# Fitting a minibinder to a transporter's substrate binding protein

How does a small helical protein hold a surface where hydrophobic side chains lie among charged groups and glycine-rich stretches of backbone? That is the problem posed by this site on a tripartite tricarboxylate transporter substrate binding protein from Comamonadaceae.

Target sequence: MNLIVPYPAGGGSDINARLAAPELSRLLGQPAIVDNVPGASGSLGVMKAANAPADGTALLLGSPMELMLTPLTLSSARYKAEDFRPIGVMAVTSMVLLARKDLGAGSVDELIALLRRPDTKELSYGSIGPGSLYHLLGERFMQQTGTKMLHVPYKGFAPLVNDLLGGQIDLVFAPLAGNVPDLLDAGKVKALGIAASAPHERFTAIPLIRNSKGLDDFVYSLWAGIQVSHRVPEEAQQRLHTAFNQMMLKPELRRALELGGSKVAPEQTLAELRRGYQADMERYRAIAKSVNLRPE

Starting 76-residue minibinder: MDVNILMLAAMHVIQRRGTEEEREIVMKFVEENKDIDDPEDFLEALEKFLKKSGSVDEKVFKKLMKELKEFLKENR

The two are predicted to dock like this:
Amino acid sequence: MNLIVPYPAGGGSDINARLAAPELSRLLGQPAIVDNVPGASGSLGVMKAANAPADGTALLLGSPMELMLTPLTLSSARYKAEDFRPIGVMAVTSMVLLARKDLGAGSVDELIALLRRPDTKELSYGSIGPGSLYHLLGERFMQQTGTKMLHVPYKGFAPLVNDLLGGQIDLVFAPLAGNVPDLLDAGKVKALGIAASAPHERFTAIPLIRNSKGLDDFVYSLWAGIQVSHRVPEEAQQRLHTAFNQMMLKPELRRALELGGSKVAPEQTLAELRRGYQADMERYRAIAKSVNLRPE
Amino acid sequence: MDVNILMLAAMHVIQRRGTEEEREIVMKFVEENKDIDDPEDFLEALEKFLKKSGSVDEKVFKKLMKELKEFLKENR
Repeated sequence: MNLIVPYPAGGGSDINARLAAPELSRLLGQPAIVDNVPGASGSLGVMKAANAPADGTALLLGSPMELMLTPLTLSSARYKAEDFRPIGVMAVTSMVLLARKDLGAGSVDELIALLRRPDTKELSYGSIGPGSLYHLLGERFMQQTGTKMLHVPYKGFAPLVNDLLGGQIDLVFAPLAGNVPDLLDAGKVKALGIAASAPHERFTAIPLIRNSKGLDDFVYSLWAGIQVSHRVPEEAQQRLHTAFNQMMLKPELRRALELGGSKVAPEQTLAELRRGYQADMERYRAIAKSVNLRPE
Repeated sequence: MDVNILMLAAMHVIQRRGTEEEREIVMKFVEENKDIDDPEDFLEALEKFLKKSGSVDEKVFKKLMKELKEFLKENR
């Protein structure tokens, strides 16, 4: 079996794949090999998985970024999210609106009021690049609230966070994962709101962005999981799903995933996974349409 | 406990807490020390390596070792 990773070795998705592969190999009685296929915003790896034999031996370690956003931003990404079926989700995080700690707004409503003041200097928000979810959420926020912010793109999360800590940018829509929980605990940044349908289990005081006027649909999450081609027979999908759920019971694997800074995903049925996958696909397409995102 | 899971846990912690250079240093150490099959021996070797080399920021080093020691303790 090949567990295809659409990003370079050493990154978070590669580490998650290397946690999963030995367990899947043991549970399925076959060698499972991590196969890094980076490039074109994850689309080369996704296309390799889509074009592989549909016998259940080609698995994708995927996220909504390459499965749902990349096909909307890159015309050479010749696949659709519908071409895949979820087998399981390993890790999940919600997006959160972070502010530099000394910003004169402590909530989404206060931020909107601040942005609407005619004497306010233009505030900035950072992203990990044009067309990224970070960028699209900033654009969508401005559109839904009738406000204006300057987009500042970065080549990765580390330089973005350094500038937020240094006050060179004011805001970022980021996953509540990685080192962000530590930054919040230390008071080095503040969270104005979380793009979730319910309060965060640990950061229960962060208000829901959806509670602010005009933002009731502002719910966005990132997940990392395993998918196969939709052409894989249902019987093989069920065997993979059963093995996936057994793998996720291993306590040291769950704890290693948590050390990556994300929440370990709850167990779900295939029906629940498919409903969530469909809902996210519709949500990501709606945000891309709302900001006139066009593939290049 | 499977020592490979501890090695991948170390890579997750440095991915989250370290600079790009620090990530490469830890990743290289893990690759060069895959023959260690005892989790406590791996953790001791990693601690000694990072302490002697000084290649990782002191705060990052302390947090990495604290998280890995807790991880090992919790998962025996």

All structures and binding effects here are computed, and only experiments could confirm them. Each mutant carries replacements in the template, meaning the best binder so far.

## The first and fourth helices

Would Asp2His/Ala9Val/Arg17Lys/Phe71Arg hurt the binder's grip on the target? Yes, predicted binding is much weaker. In the template, Phe71 of the fourth helix lies against target Glu252, Arg255, Ala256 and Leu259, and Ala9 grazes the last two. Arginine would bring charge to this partly hydrophobic patch, but the mutant cannot be placed reliably, and no single replacement can be blamed.

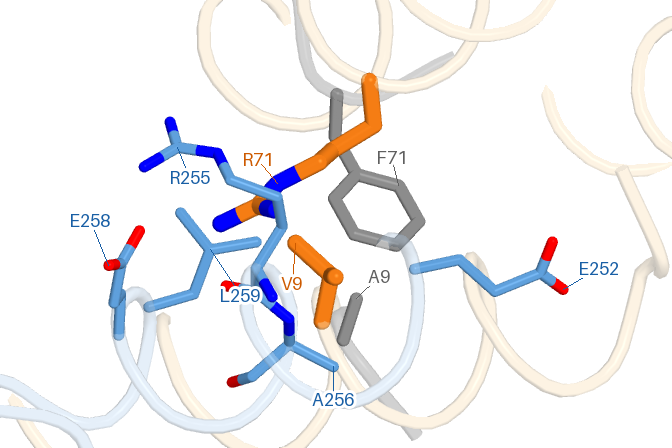
Phe71Arg and Ala9Val, laid onto the template's pose near target Ala256 and Leu259, with old side chains gray, new ones orange and target residues blue. Each close-up shows one of several predicted models, with close polar atoms joined by dashes; some don't hold up in repeat predictions, and the text doesn't count them.

Is His12Tyr/Arg17Lys/Phe71Trp/Asn75Lys a gain, a loss or neutral for binding? A predicted loss. Binder Tyr12 keeps the hydrogen bond to target Asn16, and Lys17 the salt bridge to target Asp182. However, Trp71 loses target Glu252 and Ala256, and Lys75 finds no lasting partner, so the cost may lie in the fourth helix.

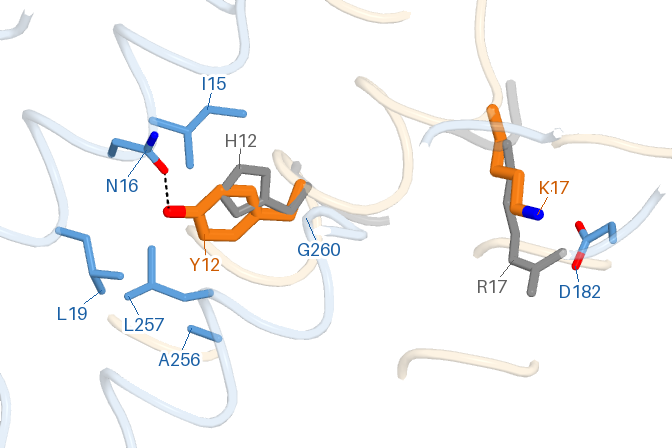
His12Tyr and Arg17Lys with target Ile15, Asn16, Leu19 and Asp182.

If the binder carried Asp2Asn/Val13Thr/Gln15Leu/Phe71Ala, would binding get stronger? No, it is predicted to weaken sharply. The template's Val13 and Phe71 both cover target Leu259. Making one polar and truncating the other plausibly uncovers that leucine, though there is no dependable structure to check.

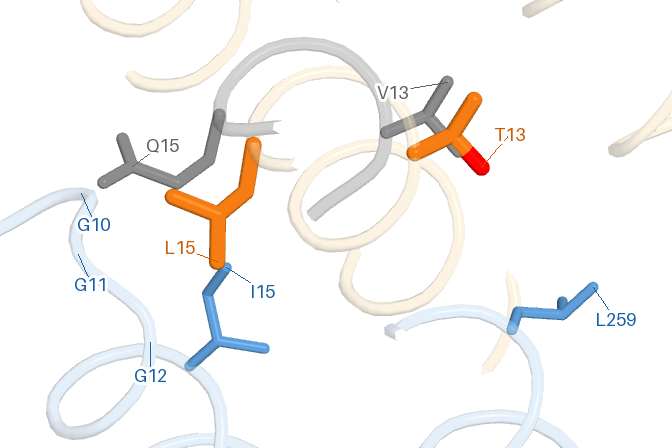
Gln15Leu and Val13Thr with target Gly10, Gly11, Gly12, Ile15 and Leu259.

How does Ala9Asn/Asn75His change affinity? It is expected to lower it greatly, and the binding arrangement becomes uncertain. Binder Ala9 sits beside target Ala256 and Leu259, where a larger, polar amide may fit badly. Disturbing Asn75, which rests on target Glu252, could also contribute.

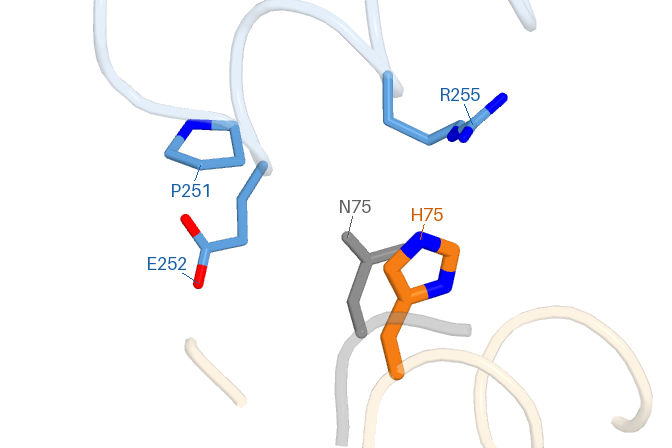
Asn75His with target Pro251, Glu252 and Arg255.

With His12Met, is binding tightened or loosened? Seemingly neither, by prediction, so the template stays. Methionine still meets target Ile15, Leu259 and Gly260 and adds Leu257, but gives up the hydrogen bond to target Asn16. That bond appears dispensable.

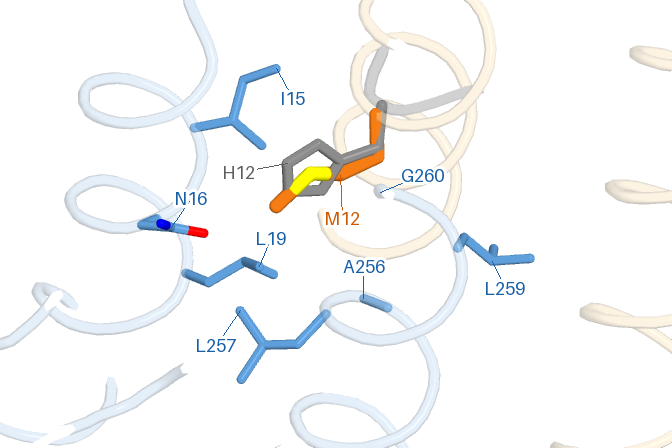
His12Met with target Ile15, Asn16, Leu257, Leu259 and Gly260.

## The amino terminus and the helical face

Would Met1Arg/Asp2Ser/Arg17Gln/Glu74Tyr hurt the grip? Yes, modelled binding weakens. The binder's first two residues nearly let go of target Glu252. Two salt bridges also disappear: Gln17 only hydrogen-bonds to target Asp182, and Tyr74 simply leans on target Arg255. Any of these losses could matter.

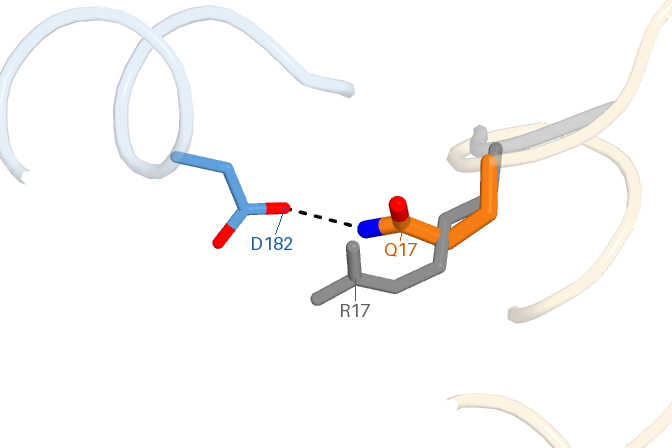
Arg17Gln with target Asp182.

Does Met1Tyr count as a gain, a loss or neutral? A loss in predicted binding. Both side chains touch target Glu252 from the binder's opening loop, so the contacts do not explain the difference.

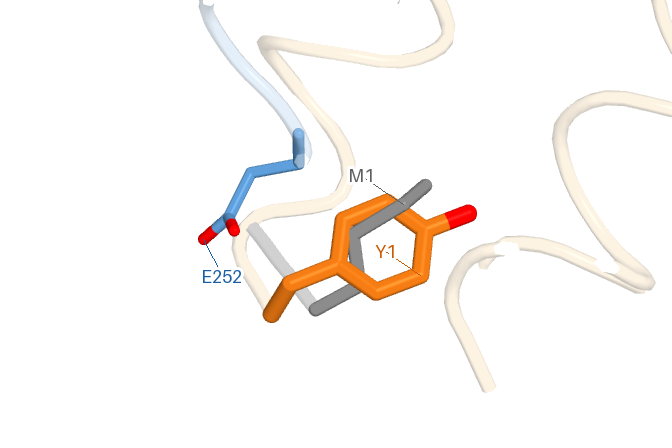
Met1Tyr with target Glu252.

If the binder carried Val13Tyr, would it bind more strongly? No, computed binding weakens instead. Tyrosine only skims target Leu259, where valine nestles, and neighbouring binder His12 loses target Asn16 and Leu259 while shifting toward Ala256 and Leu257. The ring may be too bulky here.

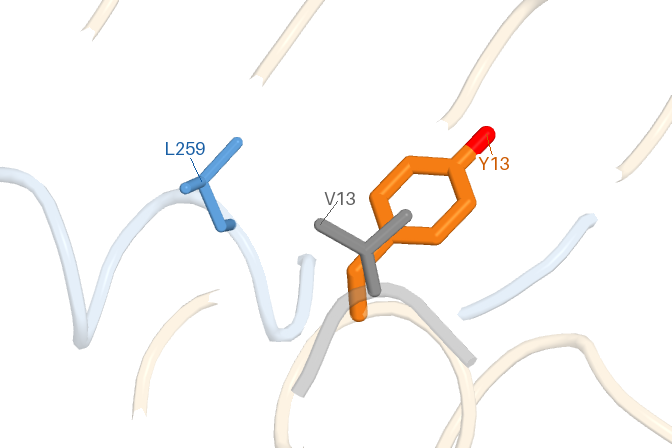
Val13Tyr with target Leu259.

What does Met1Arg/Leu8Phe/Val13Ile/Arg16Met do to affinity? It probably leaves predicted affinity unchanged, and is not carried forward. Phe8 and Ile13 keep their predecessors' partners. Arg1 leaves target Glu252, and Met16 loses the hydrogen bond to the backbone of target Leu259. New contacts, including a salt bridge from binder Asp2 to target Lys250, may compensate.

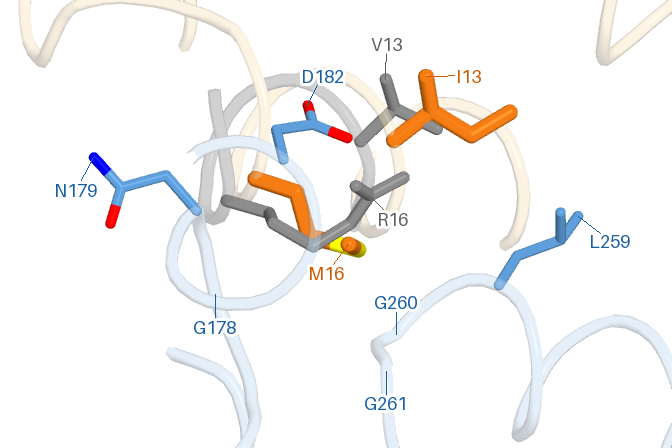
Arg16Met and Val13Ile with target Gly178, Leu259, Gly260 and Gly261.

With Gln15Met/Phe71Tyr, does binding tighten or loosen? It loosens, by the look of the prediction. Met15 settles against target Gly11 and Gly12, while Tyr71 hydrogen-bonds to the backbone of target Glu252 but loses target Ala256. A hydroxyl is costly to remove from water and may displace the ring, although Met15 could also be responsible.

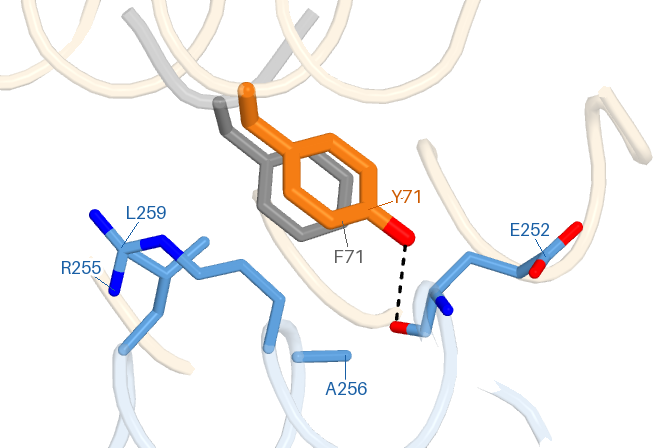
Phe71Tyr with target Glu252, Arg255, Ala256 and Leu259.

Would Val13Ile alone hurt the grip? No, binding is expected to hold steady, and the template keeps valine. Both branched side chains rest on target Leu259, so the extra carbon seems tolerated without adding anything.

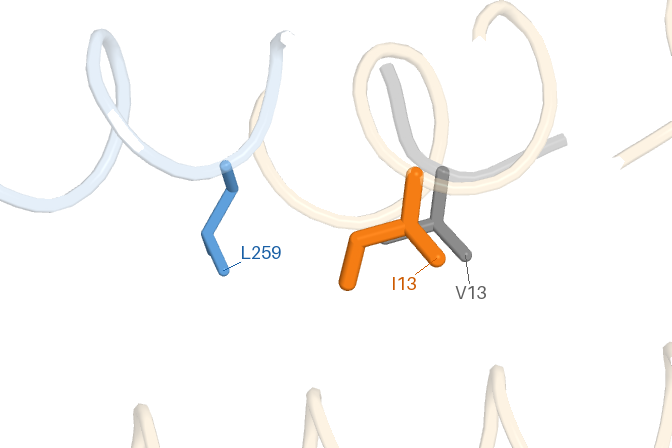
Val13Ile with target Leu259.

Is Leu8Asp a gain, a loss or neutral? A large predicted loss, leaving no trustworthy bound structure. Binder Leu8 lies against target Ile15, Arg18 and Leu19. Despite the nearby arginine, burying a carboxylate beside two hydrophobic side chains is probably too expensive.

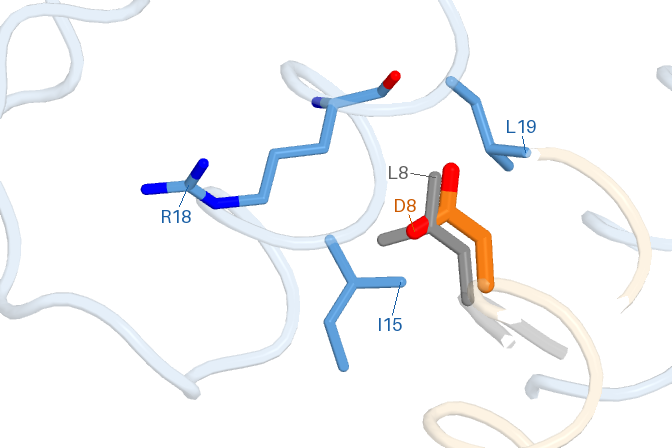
Leu8Asp with target Ile15, Arg18 and Leu19.

## The fourth helix's tip

If the binder carried Asn75Phe, would binding get stronger? Yes, it is predicted to strengthen, and this mutant becomes the template. Asparagine reaches only target Glu252, whereas phenylalanine spans target Pro251, Glu252 and Arg255. The ring likely covers the proline and the hydrocarbon stems of the charged residues.

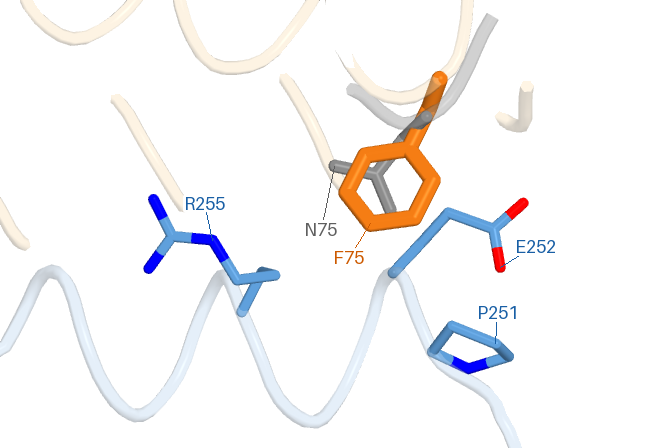
Asn75Phe with target Pro251, Glu252 and Arg255.

## Around the target's Ile15

How does Leu8Ala/His12Ala change affinity? It raises computed affinity, and both replacements join the template. Ala8 keeps target Arg18 and Leu19, while Ala12 keeps only target Ile15, dropping the bond to target Asn16. Meanwhile binder Asn4, Met11 and Gln15 gain contacts with target Pro22, Arg18 and Ile15, respectively. Smaller side chains may let the first helix seat better, though neither replacement is tested alone.

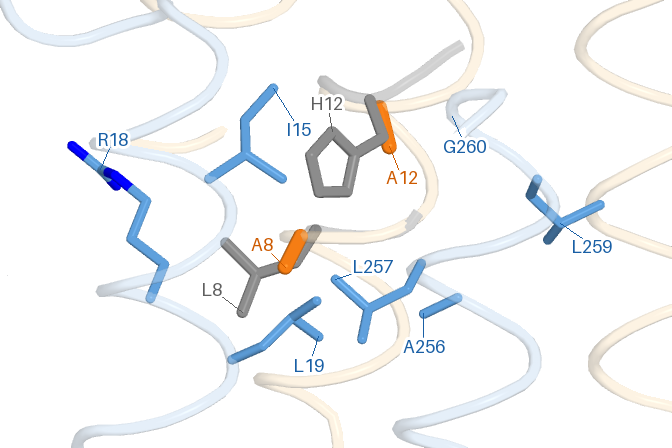
His12Ala and Leu8Ala with target Ile15, Arg18, Leu19 and Gly260.

With Gln15Asn/Arg17Tyr/Met27Phe/Glu32Asp, is binding tightened or loosened? Tightened, as modelled, and all four are kept. Asn15 stays on target Ile15 and adds a hydrogen bond to the backbone of target Gly10, accessible because glycine has no side chain. Phe27 covers target Ala9 and Gly10 as methionine does. Tyr17, like the template's arginine, only brushes target Asp182, and position 32 remains unengaged. Nearby, binder Arg16 gains a bond to the backbone of target Gly178, though it nears positively charged target Arg202. The new hydrogen bonds may explain the gain, but credit belongs to the group.

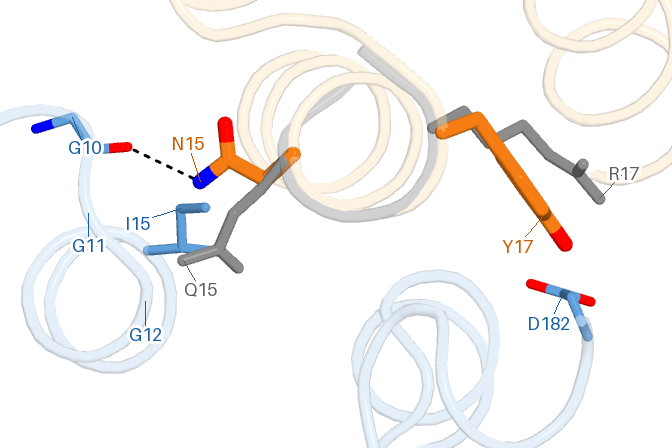
Gln15Asn and Arg17Tyr with target Gly10, Ile15 and Asp182.

## The whole interface

The best design combines Leu8Ala/His12Ala/Gln15Asn/Arg17Tyr/Met27Phe/Glu32Asp/Asn75Phe. It has a confidently modelled interface and is predicted to bind far better than the starting binder.

Final sequence: MDVNILMAAAMAVINRYGTEEEREIVFKFVEDNKDIDDPEDFLEALEKFLKKSGSVDEKVFKKLMKELKEFLKEFR

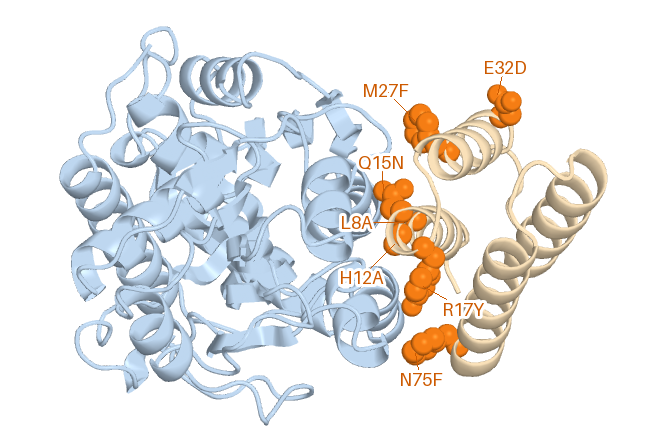
The final complex, with the target pale blue, the binder pale orange and side chains that differ from the start as orange spheres.

The predictions favor phenylalanines at binder positions 71 and 75, lying along the target helix from Pro251 to Leu259, with valine or isoleucine at binder position 13 and methionine retained at 1. Opposite target Ile15 and Leu19, they favor paired alanines at 8 and 12.

Polar contacts complete the best model, though their individual worth is untested: binder Asn15 and Arg16 bond to target backbone, and binder Arg16, Glu31 and Glu74 pair with target Asp182, Arg18 and Arg255, respectively.

The predictions argue against aspartate at binder position 8 and tyrosine at 1 or 13. Less certainly, since these changes come only in combinations, they also discourage enlarging the binder's Ala9 or replacing its Phe71.